# Minibinder substitutions at an acidic site on Campylobacter NADH dehydrogenase I subunit F

A surface crowded with carboxylates is hard to cover, because each one that loses its surrounding water needs a polar partner in return. This site on Campylobacter NADH dehydrogenase I subunit F posed that problem, with glutamates and aspartates lying among lysines, glycines and a few nonpolar side chains.

Target sequence: MKLHRYEPCKKALCILDMPSINHKELFKDLNTEENFYISCIKDKAFKAKFFKCEIASISFVLALLAKFACDDFSHFDEGFLSAESCVGEEEISEILAFLKEAEFIVFDENLKHHQDYENIKFFLSFLARKFDLKLTCSNQKEDELKPCEFKGLQDLQNYDGLVVFKALLDDGFLHCSRQFLTLCKLNDKDEICINFEGKSINTKIILDENLQGTIAFLNFKDEGFAFKKVSVKRL

Starting minibinder, 73 residues: DRLGRLRRNKLGYQFFRVIRRFQRRIAELSGEEREEYERLLERVQKLFEKFQETDDEEEIDEIEEELEEFRAQ

A model of the two together, with the target as the first chain:
Amino acid sequence: MKLHRYEPCKKALCILDMPSINHKELFKDLNTEENFYISCIKDKAFKAKFFKCEIASISFVLALLAKFACDDFSHFDEGFLSAESCVGEEEISEILAFLKEAEFIVFDENLKHHQDYENIKFFLSFLARKFDLKLTCSNQKEDELKPCEFKGLQDLQNYDGLVVFKALLDDGFLHCSRQFLTLCKLNDKDEICINFEGKSINTKIILDENLQGTIAFLNFKDEGFAFKKVSVKRL
Amino acid sequence: DRLGRLRRNKLGYQFFRVIRRFQRRIAELSGEEREEYERLLERVQKLFEKFQETDDEEEIDEIEEELEEFRAQ
């Protein structure tokens, strides 16, 4: 499947996390009320219609779209897929209706680090062909997705607990909700150590009244999937 | 009230996901750790019952916030 650059003013289904922060140039072209986006984080600056899913559940959302778009996938277990992704048939029907009028699917380059990226590529290619859409990676490179075959969905990685999203912030502080602070038993502006995947980051935790839930934001160097299950301790 | 119904459906999915996770942990554990998750499961099931009985959006907001605490377990 050939990848194209996104063309401004074309209707797009966006699979992007915090495009206003992490994909600023592309966001400028996508930021209209006529677009849809699917993410586990609401981007308050993004005017597109938001469809919330669970962290890393996009493979299941794409499988649901394929299930209702084609009889070849009618055997997929809708109840299980919807429960794990928290996306139901009504939302899927609305996205499918939009795809009939869309011109692009735009996907996050970070998905290459998703555990089930091979099946994600399969479903993106399938949906793009089914609906005669152009497919764009968020890096805007004109490249090709390698041929892929559906290999059966992999179970979702467990992100229950405290999670950090790699956000391209102007500072190096951990920005979190009040609930996140309470769960960690920490105070605003505490000096902290964040641990994940055998790594440690020392920084300051900052309350952001606009954030909710158990996903906090941090600018840090890492080449993996943007969501990290973490532990956080006071220094 | 399509928006209200969609919100309730998504929160219902979140409850089912947490309950299923706790049930799986209970099946894998024994002793004191198992008993801890059994108590957590009972608490989240009571919260789910409260969710099913209410139409008050402010109460649903409180329930959603409480559910996030169980998701962190």

Binder helix 1 ran past target E90 and E91, along the stretch from S82 to G88, and on to E54 and D160. Binder helix 3 also reached target E54, as well as G161, Q179 and L183. All structures, and every verdict on whether binding rose, fell or held, were computed rather than measured. Each trial made one or more substitutions in the best design so far.

## The end of helix 3 and the central face of helix 1

Trial 1 made A72V, and the predicted effect was negative. Binder A72, near the end of helix 3, had rested against target L183. A β-branched valine is bulkier and less suited to a helix, either of which may have mattered, but the variant could not be placed reliably on the target.

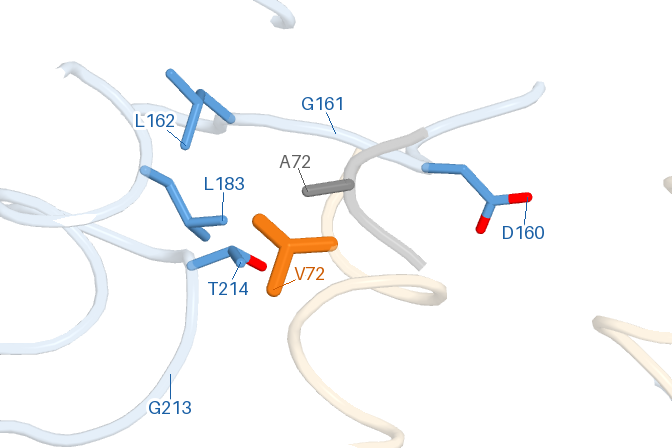
A72V laid onto the earlier pose, with the old side chain gray, the new one orange and target residues, including G161 and L183, blue. Only one of the repeated predictions is pictured each time, with dashes for its possible hydrogen bonds; the description keeps to bonds found in a majority of the models.

Trial 2 combined K10V with E65R and gave a large predicted loss. Binder K10 in helix 1 had formed a salt bridge with target E91 and hydrogen bonds to the backbone of K52 and C86, whereas binder E65 in helix 3 had no lasting contact. Valine cannot make those bonds, which is a plausible cause, although no dependable complex emerged and neither substitution was tested alone.

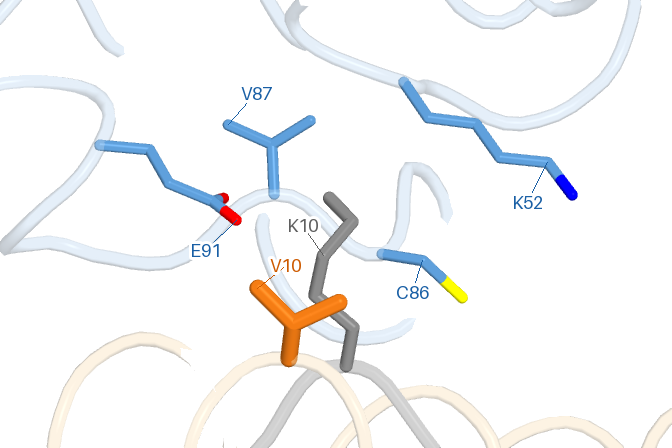
K10V beside target K52, C86, V87 and E91.

Y13G, in trial 3, scored below the starting design. The binder's tyrosine had lain across target S82, A83, C86 and G88. The variant's placement was uncertain, but glycine presumably left that surface uncovered and loosened helix 1, with nothing in this design to compensate.

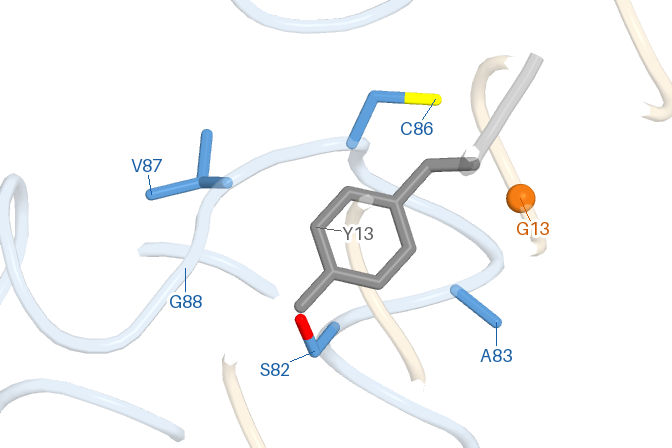
Y13G beside target S82, A83, C86 and G88.

Trial 4 introduced R17L, which was expected to reduce affinity. Binder R17 had paired with target E54 and D160 and donated a hydrogen bond to the backbone of E84. No clear binding mode was found for the variant, and a neutral leucine probably left those acids short of a partner.

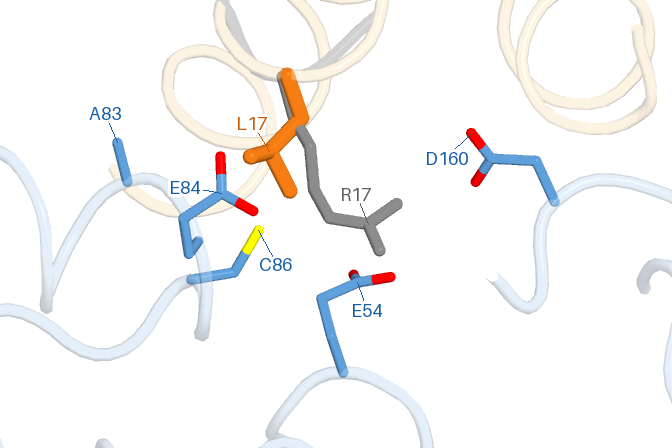
R17L laid onto the earlier pose, near target E54, E84 and D160.

Predicted affinity decreased sharply in trial 5, with K10E and R20F. Binder K10 and R20 had formed salt bridges with target E91 and E84, respectively. Setting an acid beside E91 and taking a cation from E84 could both have been costly, but the variant had no trustworthy pose and their shares were unknown.

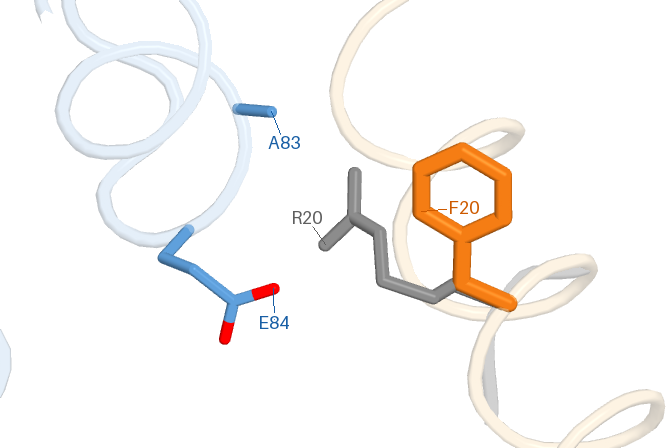
R20F laid onto the earlier pose, near target A83 and E84.

Trial 6 brought together Y13H, E68K and R71K, for a predicted loss. Binder Y13 had covered the target around A83 and C86, and binder E68 had leaned on target Q179. Binder R71 had paired with target E54 while its backbone bonded to that of G161. With the new arrangement unresolved, no single substitution could be blamed, and the starting design remained the best design so far.

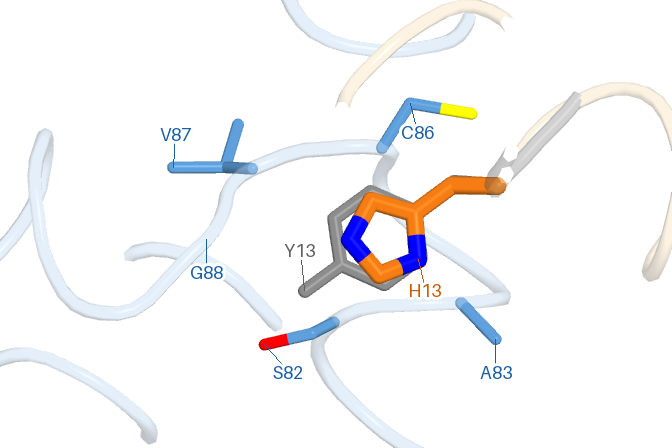
Y13H laid onto the earlier pose, near target S82, A83, C86 and G88.

## The N-terminal edge

In trial 7, R2Y left predicted affinity about the same. Binder R2 had formed salt bridges with target E90 and E94 but also sat near the like charge of K49. Tyrosine instead lay against E90 and hydrogen-bonded to E94, apparently an even exchange.

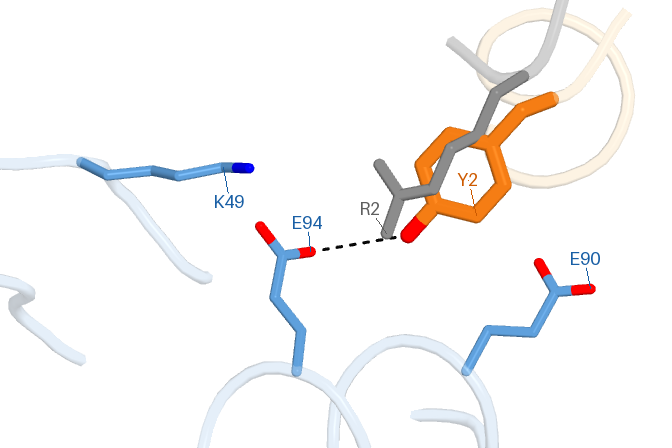
R2Y beside target K49, E90 and E94.

R2G, in trial 8, was also predicted to be neutral. Glycine kept none of the arginine's contacts, suggesting that position 2 contributed little overall. Salt bridges at an interface rim often yield little because water competes for the charges. R2 was retained.

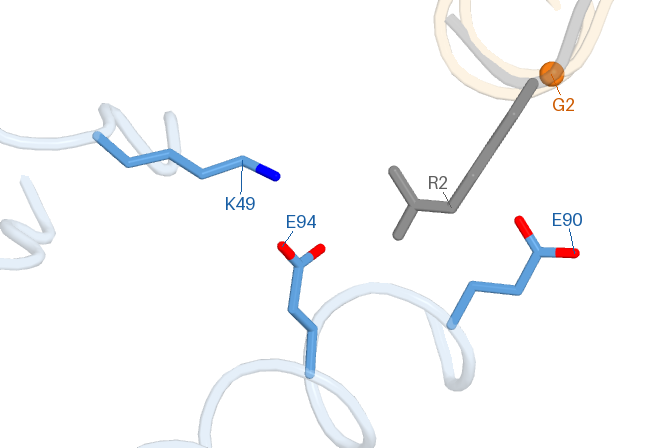
R2G beside target K49, E90 and E94.

## The E54 and D160 patch, and helix 3 away from the target

Trial 9 made R17K and produced a large predicted gain. Binder R17 had bridged to both target E54 and D160, whereas K17 paired only with E54 and lay against A83 and E84. Binder R71 now settled against D160 and formed a salt bridge with it. The smaller cation may have made room for R71 while preserving the charge that leucine had lacked. K17 was carried forward.

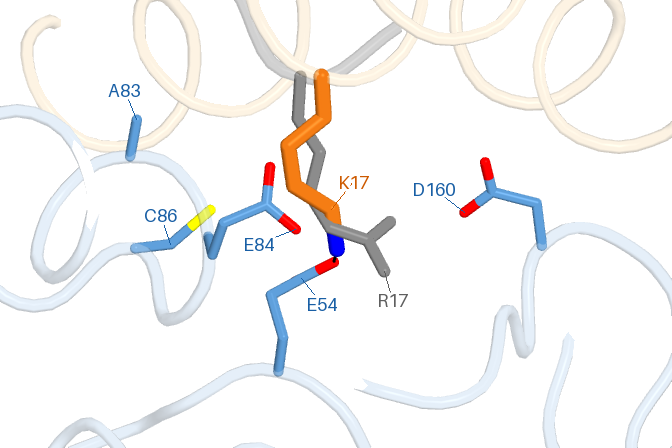
R17K among target E54, A83, E84 and D160.

The E57D variant of trial 10 scored level with the best design so far. Neither acid at this helix 3 position engaged the target consistently. A contact between binder F16 and target A83 disappeared without evident cost, and the substitution was not kept.

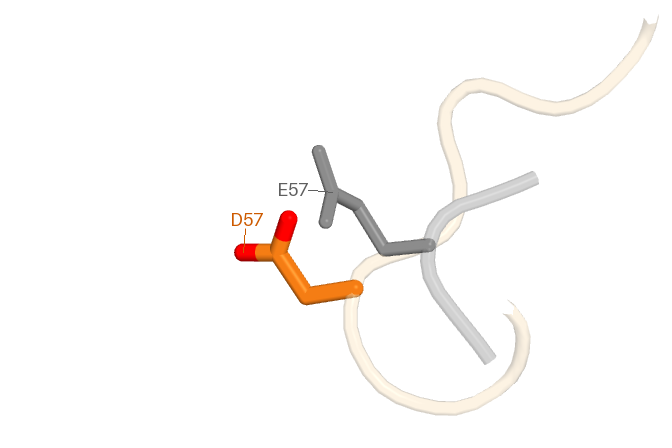
E57D, with no target residue close enough to be drawn.

## Along helix 1 from E91 to D160

Trial 11 combined L6V, K10R and V18L, and the predicted effect was positive. Binder L6 had only grazed target E90 and E91, while V6 sat against E91. Binder R10 gave up the lysine's backbone hydrogen bonds and E91 salt bridge, lying against target K52 despite their like charges. Binder L18 brushed target D160, where V18 had made no regular contact.

Elsewhere, binder Q14 gained contact with target C86, and binder K17 lost contact with target A83. These mixed changes did not clearly explain the gain or single out one substitution. All three were carried forward.

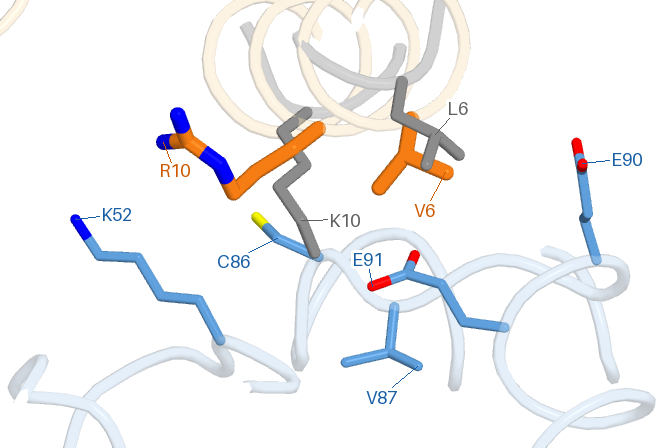
K10R and L6V near target K52, C86, E90 and E91.

## Charge pairs at E54, E84 and D160

With R71H and A72K, trial 12 scored far below the best design so far. Binder R71 had paired with target E54 and D160, and binder A72 had met target L183. Histidine is shorter and mostly neutral, and lysine would bring charge and bulk to a nonpolar contact. Either might explain the loss, though the variant found no well-defined position on the target.

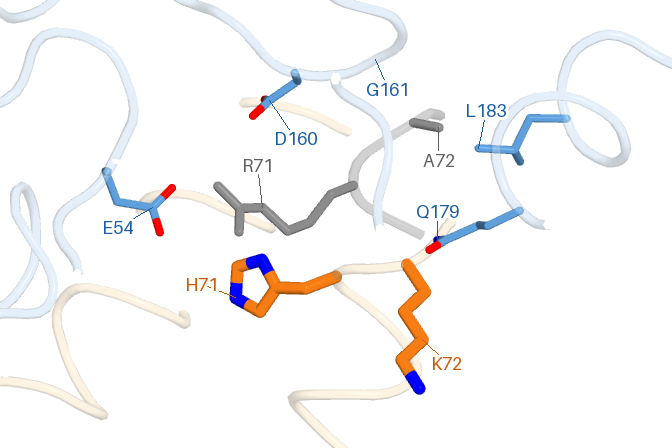
R71H and A72K near target E54, D160 and L183.

Trial 13 paired K17L with R20Q and was expected to reduce affinity greatly. Binder K17 and R20 had formed salt bridges with target E54 and E84, respectively, and both replacements were uncharged. The modelled complex was unreliable, but the result agreed with trials 4 and 5 in suggesting that this part of helix 1 needed positive charge.

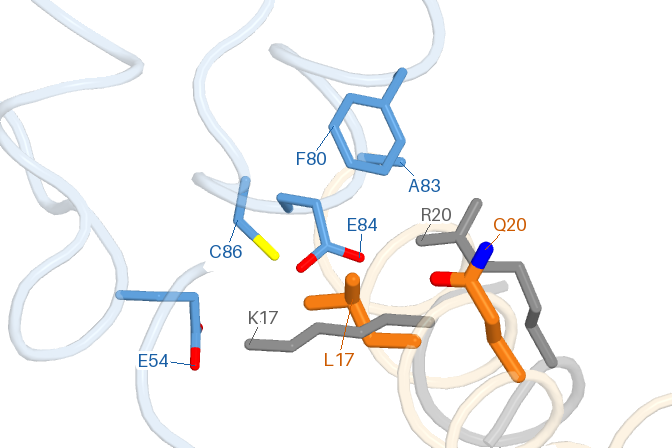
K17L and R20Q near target E54, F80 and E84.

## The Q179 patch and the stretch from F80 to G88

Trial 14 made E68F, and predicted affinity decreased. Binder E68 had been in marginal contact with target Q179 and T214, and the phenylalanine only skimmed Q179. Binder F16 also lost its contact with target A83, and binder R20 its salt bridge with target E84. In this setting the ring seemed to disturb helix 1 without becoming buried itself.

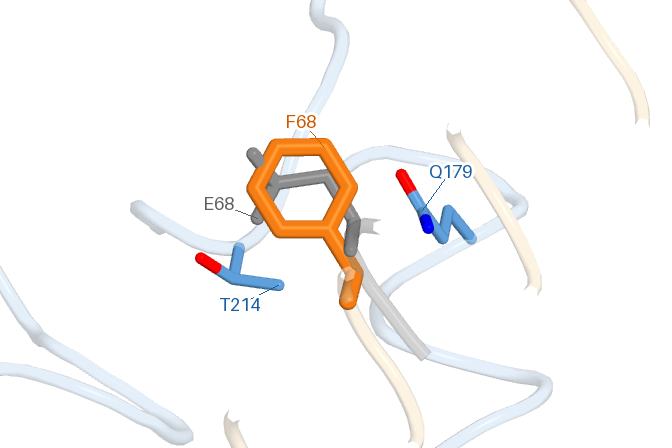
E68F beside target Q179 and T214.

Trial 15 tried Y13G on the best design so far, with a strongly negative predicted effect. Binder Y13 had still covered target S82, A83, C86 and G88. As in trial 3, the variant could not be positioned with any certainty, and uncompensated loss of that packing was a likely cause.

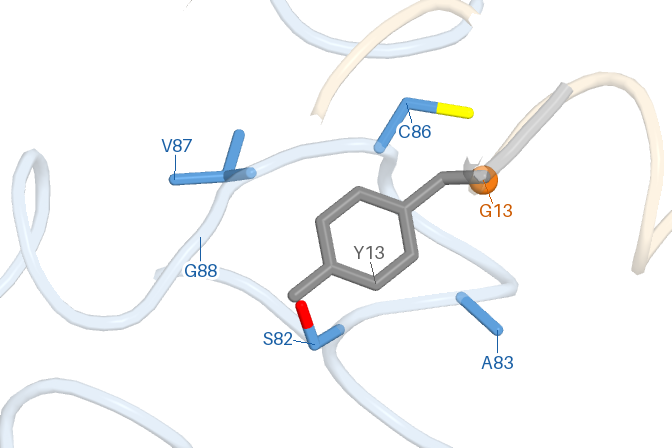
Y13G near target S82, A83, C86 and G88.

N9V, in trial 16, was expected to enhance affinity. Binder N9 in helix 1 had made no persistent contact, while valine just reached target G88. Binder Y13 came away from G88, and binder K17 regained target A83 and hydrogen-bonded to the backbone of E84. The benefit may have come from a small reseating of the helix more than from the valine's own light contact. V9 was carried forward.

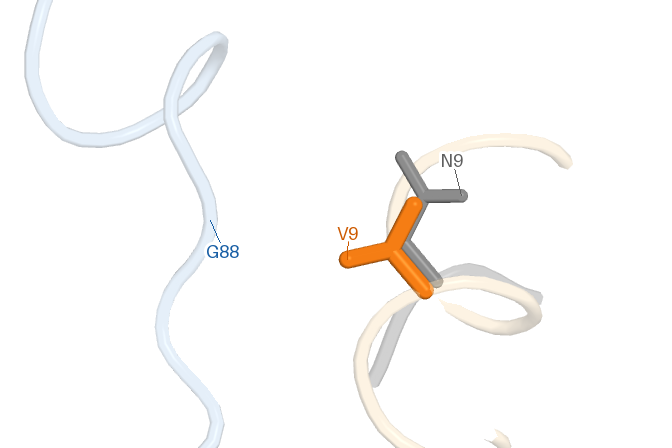
N9V beside target G88.

Trial 17 combined Y13G with E68F and scored above the best design so far. Binder G13 kept only a faint contact with target A83 and C86, but binder F68 now nestled against target Q179, L183, G213 and T214, a patch the glutamate had hardly reached. Binder F16 gained packing with target F80 and E84, binder R10 moved from target K52 to C86, and binder Q14 lost a hydrogen bond to target E54.

Each substitution had been a predicted loss alone. One reading is that removing the tyrosine let the binder shift enough to seat both phenylalanines. The separate trials had lacked V9, however, so it may also have contributed. Both substitutions were kept.

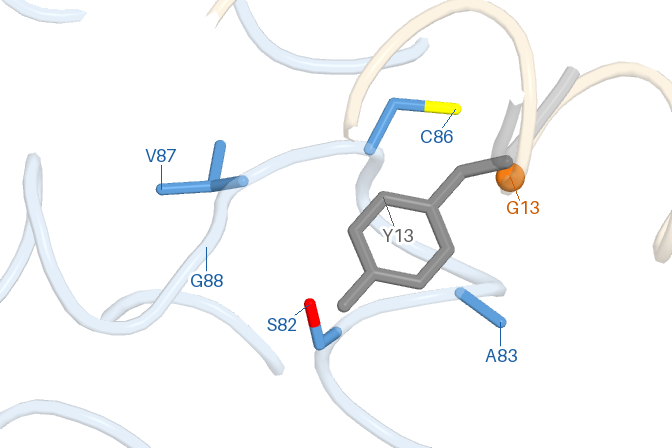
Y13G with target S82, A83, C86, V87 and G88.

## The N-terminal loop

Trial 18 made D1S, with no appreciable change in predicted affinity. Neither residue held a contact with the target, so the charge at the binder's first position probably mattered little. D1 stayed.

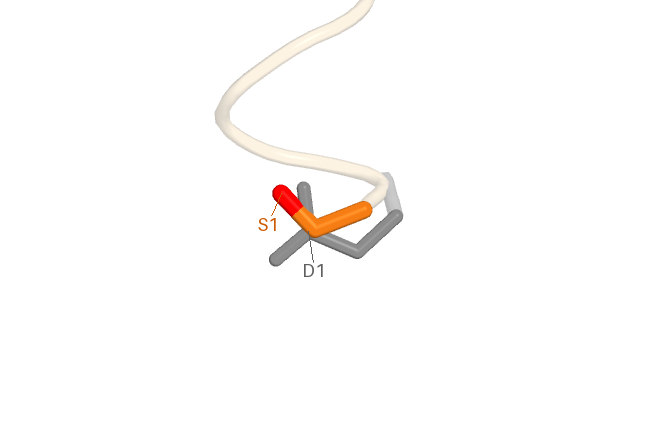
D1S, with no target residue near enough to be shown.

## The interface as a whole

The best design overall carried L6V, N9V, K10R, Y13G, R17K, V18L and E68F. It scored far above the starting design, and its interface was predicted with confidence.

Final sequence: DRLGRVRRVRLGGQFFKLIRRFQRRIAELSGEEREEYERLLERVQKLFEKFQETDDEEEIDEIEEELFEFRAQ

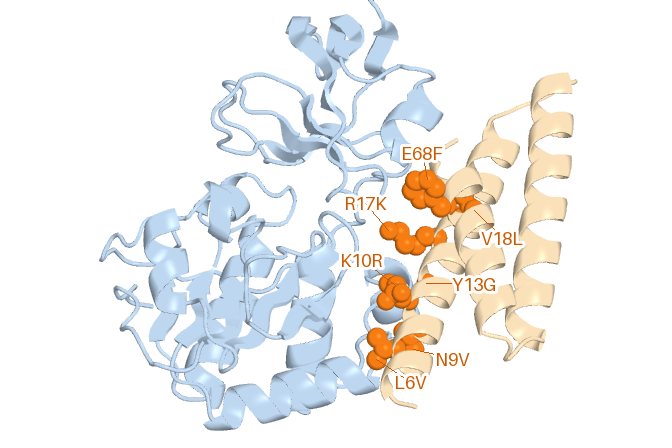
The final complex, with the target pale blue, the binder pale orange and side chains that differ from the start as orange spheres.

The predictions favored cations facing the target's central acids: binder K17 at E54, binder R20 at E84, and binder R71 at E54 and D160. The evidence was clearest at position 17, where lysine scored far above arginine and leucine below it. Every variant that removed one of these charges brought a predicted loss, although positions 20 and 71 were changed only in combinations. At the rim, binder R5 paired with target E90 but was never varied, and position 2 tolerated both tyrosine and glycine.

Around those charges, the predictions favored close packing: binder F16 on target F80, A83 and E84, binder F68 in the target patch around Q179 and L183, and a small alanine at binder position 72, also against L183. Binder V6 and R10 lay against target E91 and C86, respectively. The predictions argued against valine at 72 and, less directly, against lysine there or valine or glutamate at 10. Glycine at 13 and phenylalanine at 68 were favored only together, in a design carrying V9, so neither is supported as a substitution on its own.